Tuning an antibody Fv against Uclacyanin-3

The target is the phytocyanin domain of Arabidopsis thaliana Uclacyanin-3: ATFKVGDISGWTSNLDYTVWLTGKTFRVGDTLEFVYGLSHSVSVVDKAGYDNCDSSGATQNFADGDTKIDLTTVGTMHFLCPTFGHCKNGMKLAVPVLA

The starting Fv, numbered sequentially along each chain: VH: EVQLVESGGGLVQPGGSLRLSCAASGFTFSDAFMNWVRQAPGKGLEWVGEIAGKSNNYTTHYAESVKGRFTISRDDSKNSLYLQMNSLKTEDTAVYYCAREVDPDYDDDDDDYGLEPWGQGTTVTVSS VL: DIVMTQTPLSLSVTPGQPASISCKSSQSYYEYILSKNLNWVLQKPGQSPQRLIYELSNRASGVPDRFSGSGSGTDFTLKISRVEAEDVGVYYCMQMFKRITFGQGTKLEIK

Modelled complex:
């Protein structure tokens, strides 16, 4: 299945993504879709990067405004927006992925 | 005080090249997304392109009308934004503004806010 | 690209009377994102453009409360409750979703 991150609100700095995660189950083979304006981007980070809002070690970076990321591995994937102040204001997402 | 000052405009022949500069002060330049916007004589505003900040890997985006001919770059150590314009056409004749992209997540009560995100402009004339 | 269509393109108003400027987007994709990225810009005669309204309805610093922005879906409106002489200029709606595009501009003049 494809999950639209934030539903109609999309990927933005003023949404609580722990609320968006509620009631959703993510499995290998699902896809996350991030839709966002020009001031944002998507970085795939490890847990330390997520906790510290640090994208310097990001494994993937996207800025195309409509980013689709396939969930391929069991475990938790971590995402953040690296734009100054956004991650610290809650623009980050930790997605547990099941088999 | 936030200031943006464009320079480098002038008269150039079709097919020629020109490089515009925008000097920035009064804010942390490396964090900011920066834009070029132009206005042809007697016409409306037209976006030229954007360059992201350091944390966003300086990603660029361009309007279709300039893609492949114009290049936006920046030098954060000099607080400077640049627009390299190649293969110029008469329809590129305009006043060129640099503008700081305002982040809606910041509270900005500073009176300088009204001078951000636009500089005073620099004029480019492309004619034979 | 998202096209922003403004109406009217020219507006002549008696001082003290209201004015209303419409801006319509060619794209209703993710209504919330579009509204968060909708701005109004004013260019007074002989001046650089200046930010008037951001995030659909928020007035920039120093903008009088007679200016208000609103909208839903693809339809956006800038209203001036009582036009004053200092309000003359060209008003642009601007969207910042994926790319930046401007409406054609609405020239406001005093009768």
């Amino acid at each position: 299945a494809t999950f639209k991150v934030g539903d109609i609100s999309g990927w933005t700095s003023n949404l609580d993504y722990t609320v968006w995660l509620t009631g959703k189950t993510f499995r290998v083979g699902d896809t996350l879709e991030f839709v966002y304006g020009l001031s944002h981007s998507v970085s795939v980070v490890d847990k330390a990067g997520y906790d510290n809002c640090d994208s310097s070690g990001a494994t993937q970076n996207f800025a195309d405004g409509d980013t689709k990321i396939d969930l391929t591995t069991v475990g938790t994937m971590h995402f953040l927006c690296p734009t100054f102040g956004h991650c610290k204001n809650g623009m980050k997402l930790a997605v547990p992925v099941l088999a | 005080e936030v200031q943006l000052v464009e320079s480098g405009g002038g008269l150039v022949q079709p097919g020629g090249s020109l490089r515009l500069s925008c000097a920035a002060s009064g804010f942390t330049f490396s964090d900011a997304f920066m834009n070029w916007v132009r206005q042809a004589p007697g016409k409306g505003l037209e976006w030229v392109g954007e360059i992201a900040g350091k944390s966003n890997n300086y990603t660029t985006h361009y309007a279709e009308s300039v893609k492949g001919r114009f290049t936006i770059s920046r030098d954060d150590s000099k607080n400077s934004l640049y627009l390299q314009m190649n293969s110029l056409k008469t329809e590129d004749t305009a006043v060129y503004y640099c503008a700081r992209e305002v982040d809606p997540d910041y509270d900005d009560d500073d009176d300088d806010y009204g001078l951000e995100p636009w500089g005073q402009g620099t004029t480019v004339t492309v004619s034979s | 690209d998202i096209v922003m269509t403004q109406t009217p393109l020219s507006l002549s108003v008696t001082p003290g009377q209201p004015a209303s400027i419409s801006c319509k987007s060619s794209q209703s994709y993710y209504e919330y994102i579009l509204s968060k990225n909708l701005n109004w810009v004013l260019q007074k005669p002989g001046q650089s453009p200046q930010r008037l309204i951001y995030e659909l309805s928020n007035r920039a610093s120093g903008v009088p409360d007679r200016f208000s922005g609103s909208g839903s879906g693809t339809d956006f409106t800038l209203k001036i409750s009582r036009v004053e002489a200092e309000d003359v200029g060209v008003y642009y709606c601007m969207q910042m979703f994926k790319r930046i595009t401007f409406g054609q501009g609405t020239k406001l003049e005093i009768k």

All structures and outcomes here come from computation rather than measurement.

1. With heavy-chain F33N, the binder is predicted to bind far less avidly, so the starting design remains the parent. The phenylalanine rests against target L38, S39 and T83, whereas the variant cannot be placed reliably on the target. A small polar amide probably cannot replace the ring's broad surface.

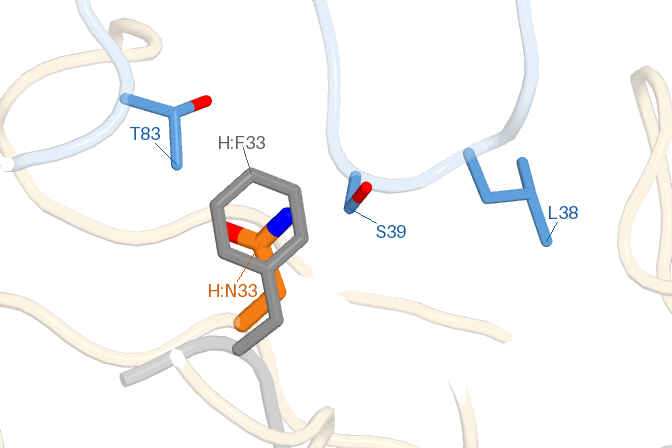
Heavy-chain F33N, with the old side chain gray, the new one orange, and target L38, S39 and T83 blue. Each close-up shows one of several predicted models, with close polar atoms joined by dashes; a bond that most other predictions lack is treated as absent in the text.

2. When you put in heavy-chain N56Y + E101H and light-chain M96Y, predicted affinity falls sharply. In the parent, heavy-chain N56 hydrogen-bonds to target S41 and T83, heavy-chain E101 grazes target L38 and S39, and light-chain M96 pairs backbones with target L38. No dependable binding mode emerges. Tyrosine may be too bulky for the asparagine's polar site, but any of the three mutations could be responsible.

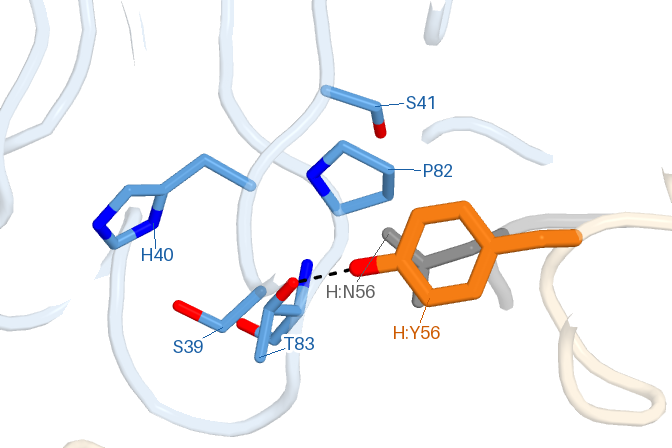
Heavy-chain N56Y near target S41, P82 and T83.

3. Heavy-chain F33N + Y106W is a large predicted regression from the parent. The tryptophan extends the tyrosine's contact with target F84 to T83 and hydrogen-bonds to the F84 backbone. The asparagine trades the phenylalanine's packing for a bond to the target L38 backbone. Whatever the tryptophan contributes, it does not rescue F33N.

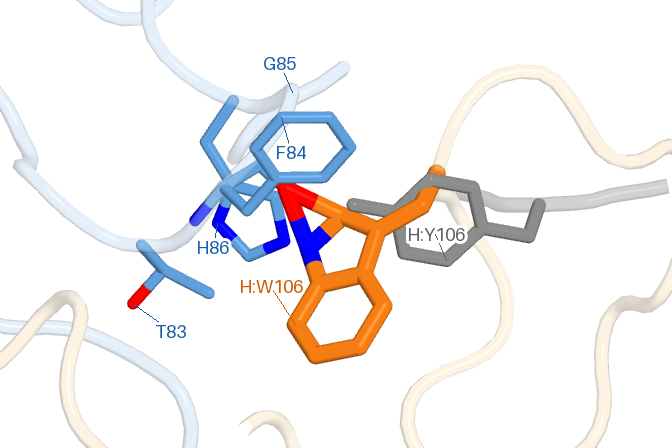
Heavy-chain Y106W beside target T83, F84, G85 and H86.

4. As far as predicted binding goes, light-chain R99G is beneficial, and this variant becomes the parent. Both residues only brush target L38, so direct contacts don't explain the gain. Elsewhere, light-chain Y30 gains a hydrogen bond to target E33, while light-chain K98 loses its salt bridge to target D66. Removing a long, charged side chain may let CDR-L3 settle differently.

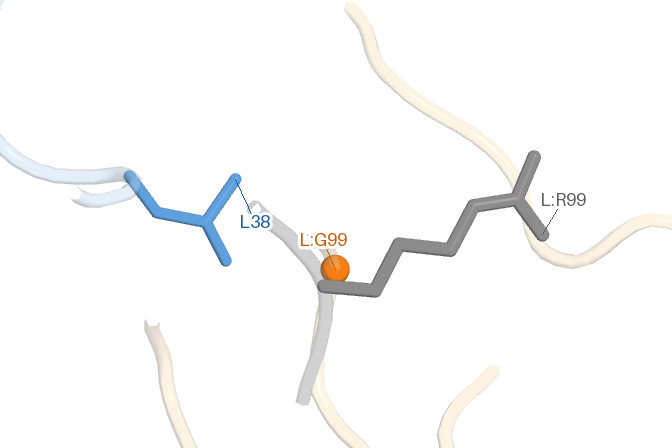
Light-chain R99G beside target L38.

5. In this model, light-chain Y30R + M96V + G99L leaves the binder far worse at binding. The arginine replaces the tyrosine's hydrogen bond to target E33 with salt bridges to E33 and D66, but sits near the target's positive K4, which may offset them. The valine lacks methionine's backbone bond to target L38, which the leucine only skims. The binder shifts, and light-chain Y32 and I33 lose contact with target S9.

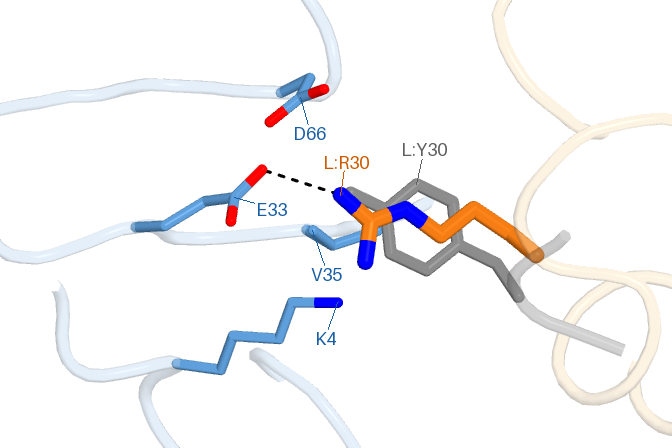
Light-chain Y30R among target K4, E33, V35 and D66.

6. With heavy-chain E50Y + Y106H + D111N, the binder is expected to bind less avidly. The new tyrosine keeps glutamate's contact with target L38 and adds a hydrogen bond to its backbone. The two CDR-H3 positions lose their faint contacts with target G85, N89 and N14. New bonds also form to target H40 and H86, so the contacts offer no clear reason for the decline.

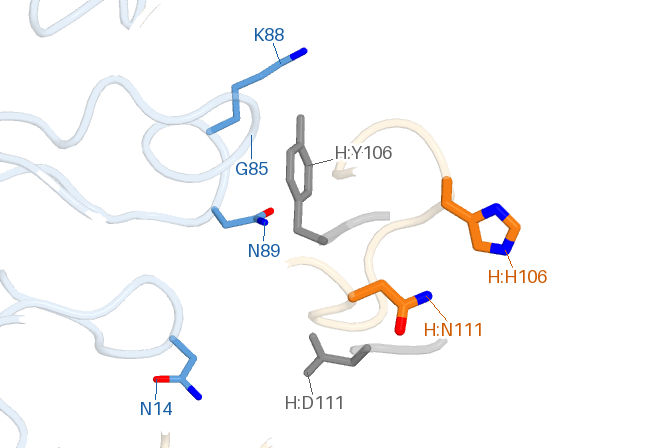
Heavy-chain D111N + Y106H with target N14, G85, K88 and N89.

7. When you introduce heavy-chain D103Q and light-chain Y30N, computed affinity falls. The glutamine turns a marginal contact with target H86 into a hydrogen bond. The asparagine, however, gives up the tyrosine's bond to target E33 and its packing against V35. Losing the ring's reach and surface plausibly outweighs the gain, though neither mutation is tested alone.

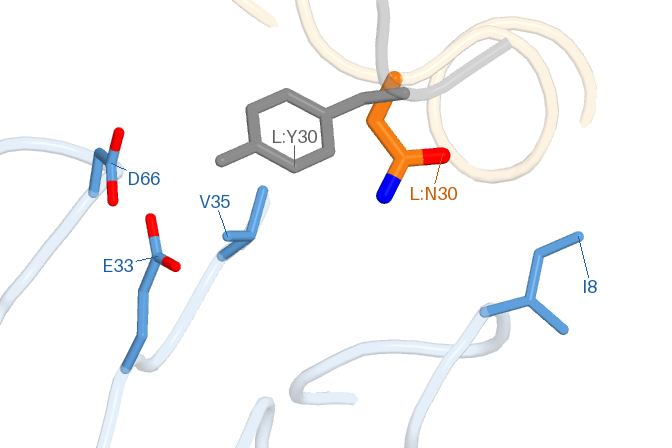
Light-chain Y30N with target I8, E33, V35 and D66.

8. For modelled binding, heavy-chain E50Y + light-chain I33L is detrimental. The tyrosine stays against target L38 and bonds to the A63 backbone, while the leucine adds target G10 to isoleucine's contacts with S9 and V35. But the binder moves, and the heavy chain loses contacts with target P82, T83 and F84. Local gains may come at the expense of the overall fit.

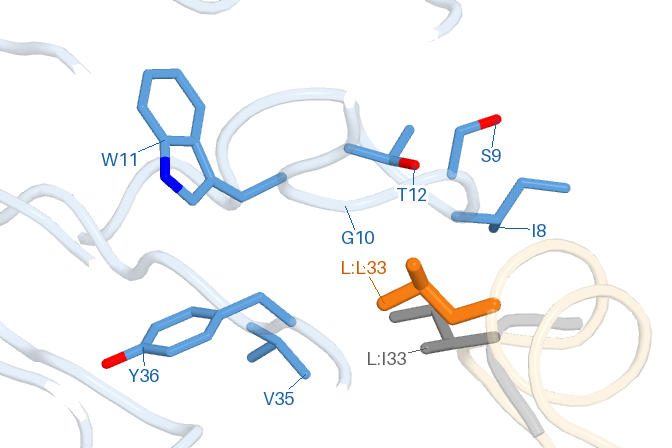
Light-chain I33L near target S9, G10, V35 and Y36.

9. In this model, heavy-chain N57Y with light-chain Y30R + Y32H makes binding much worse. The new tyrosine firms up a glancing contact with target N61 and bonds to the target S55 backbone. The histidine keeps the packing against target I8 and S9, adding a bond to S9. The binder shifts, and the arginine loses target E33 and V35 while again approaching K4, making charge repulsion a reasonable suspect.

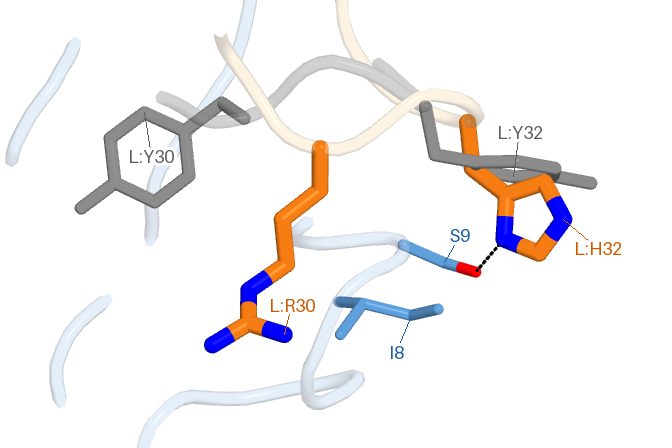
Light-chain Y30R + Y32H by target I8 and S9, with the old binder overlaid on the new pose.

10. With light-chain G99K, the binder is predicted to hold the target less tightly. Lysine, like glycine, hardly reaches target L38, yet light-chain M96 loses its backbone bond to that residue and light-chain Y30 loses its bond to target E33. Together with variant 4, this suggests that a long, positive side chain here unsettles nearby contacts.

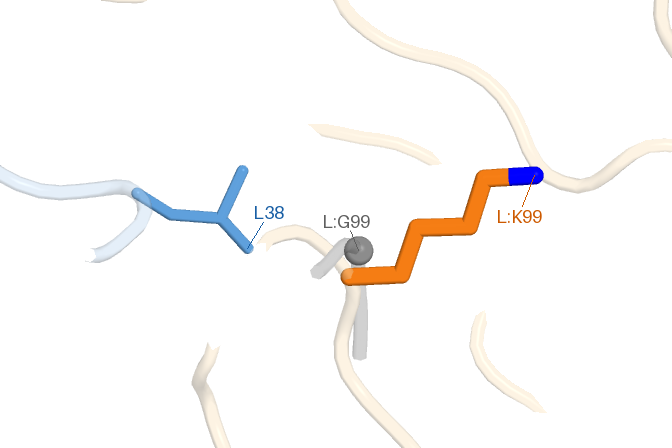
Light-chain G99K next to target L38.

11. When you put in heavy-chain Y106G and light-chain Y32R, predicted affinity probably falls, and the parent stays. The glycine loses the tyrosine's slight contact with target G85 and N89. The arginine lies against target I8 and S9, as its predecessor does. Light-chain Y30 again loses its bond to target E33, but other contacts appear, leaving the cause unclear.

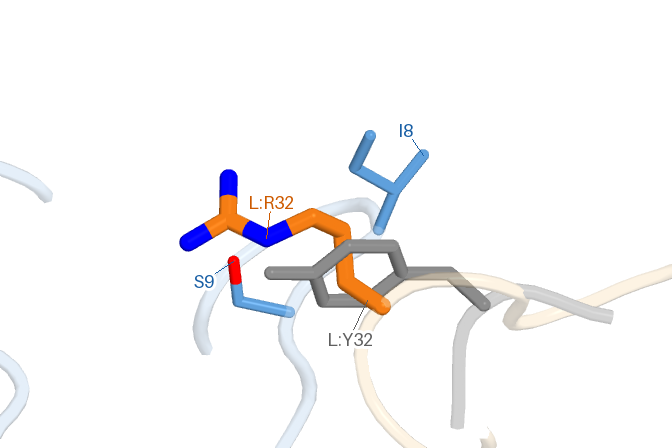
Light-chain Y32R beside target I8 and S9.

12. As far as computed binding goes, heavy-chain D31N with light-chain Y30H + G99N is beneficial, and all three carry forward. The histidine keeps a ring against target V35 and hydrogen-bonds to D66 in place of E33. Heavy-chain N31 retains the contact with target F84, and light-chain N99 remains peripheral to target L38. Light-chain F97 also gains a backbone bond to that leucine. A compact polar ring seems to suit light-chain position 30, but the credit cannot be divided.

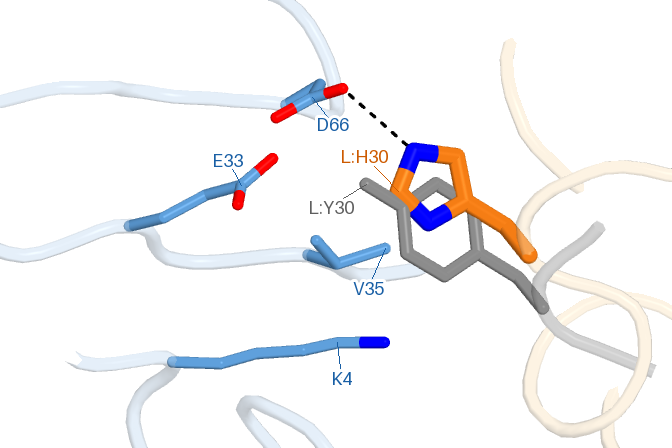
Light-chain Y30H among target K4, E33, V35 and D66.

13. Heavy-chain S55D + D111E with light-chain N99K is predicted to be a probable regression from the new parent. There, heavy-chain D111 hydrogen-bonds to target T12, S13, S39 and H40, whereas glutamate makes no lasting contact, perhaps because it is too long. The new aspartate stays against target P82 but loses the bond to target S55. The lysine only grazes target L38, and light-chain F97 loses its backbone bond there, echoing variant 10.

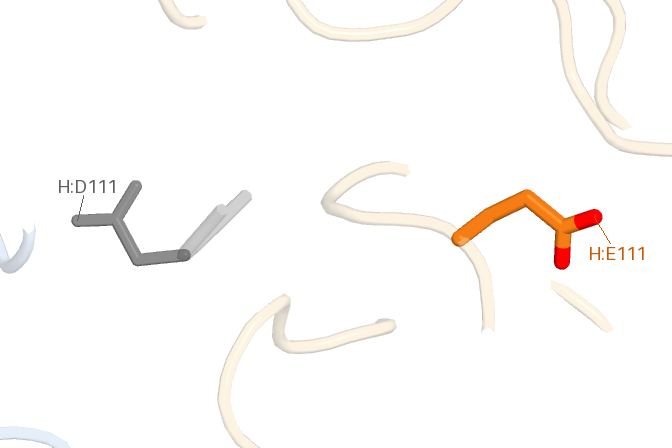
Heavy-chain D111E, with the old binder overlaid on the new pose and no target residue close enough to draw.

14. In this model, heavy-chain D111V with light-chain Y32A + N99I leaves the binder worse at binding. The valine, with no polar side chain, exchanges the aspartate's hydrogen bonds for contact with target N14. The alanine keeps target S9 but no longer reaches I8, and the isoleucine stays at the fringe of L38. Either the lost bonds or the lost ring could matter.

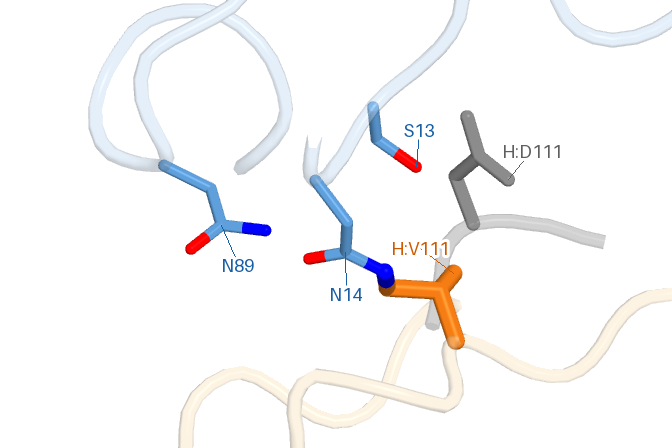
Heavy-chain D111V near target S13, N14 and N89, with the old binder overlaid on the new pose.

15. With heavy-chain A52K + D105F, the binder is predicted to bind more avidly, and both mutations are kept. Neither position has a consistent target contact in the parent. The lysine now reaches the target L38 backbone with a hydrogen bond, and the phenylalanine lies across target S13, G85, H86 and N89. Heavy-chain S55 gains bonds to the target P82 and F84 backbones, and heavy-chain D103 to target H86. Both larger side chains plausibly fill unused space, though their effects are not separated.

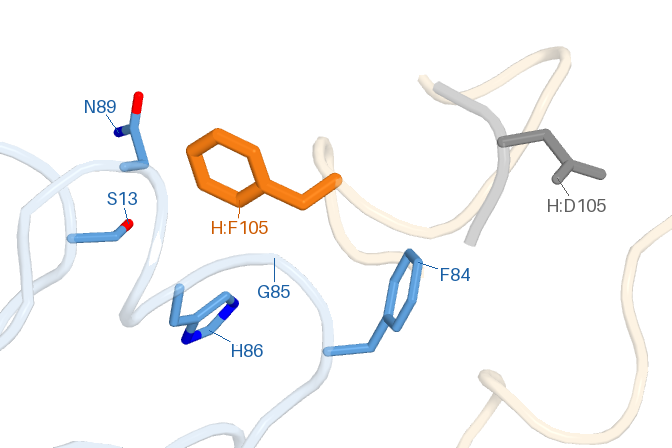
Heavy-chain D105F with target S13, G85, H86 and N89, the old binder overlaid on the new pose.

Variant 15 is the best overall, with a confidently modelled interface and far better predicted binding than the start. It carries heavy-chain D31N + A52K + D105F and light-chain Y30H + R99N: VH: EVQLVESGGGLVQPGGSLRLSCAASGFTFSNAFMNWVRQAPGKGLEWVGEIKGKSNNYTTHYAESVKGRFTISRDDSKNSLYLQMNSLKTEDTAVYYCAREVDPFYDDDDDDYGLEPWGQGTTVTVSS VL: DIVMTQTPLSLSVTPGQPASISCKSSQSYHEYILSKNLNWVLQKPGQSPQRLIYELSNRASGVPDRFSGSGSGTDFTLKISRVEAEDVGVYYCMQMFKNITFGQGTKLEIK

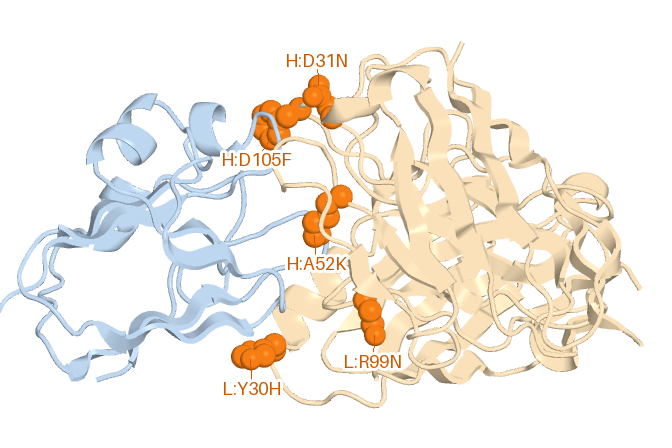
The final complex, with the target pale blue, the binder pale orange, and side chains that differ from the start as orange spheres.

The predictions favor a binder that engages both the side chain and the backbone of target L38. Heavy-chain E50 and light-chain I100 supply the packing, while heavy-chain K52 and the backbones of light-chain M96 and F97 supply hydrogen bonds. Along the target stretch from P82 to N89, they favor aromatics at heavy-chain 33, 105 and 106, supported by the short polar heavy-chain residues N31, S55, N56 and D103. Around target I8, S9, V35 and Y36, they favor a hydrogen-bonding ring at light-chain 30, with aromatic or hydrophobic surface from light-chain Y32, I33 and F97. Light-chain 99 does best small and uncharged, as glycine or asparagine.

The clearest things to avoid are replacing the heavy-chain F33 ring with asparagine and placing a long positive side chain at light-chain 99. Arginine at light-chain 30, near target K4, and tyrosine at heavy-chain 50 also look unfavorable, though they appear only in combinations. Extra hydrogen bonds alone do not reliably improve predicted binding, especially when existing packing is lost.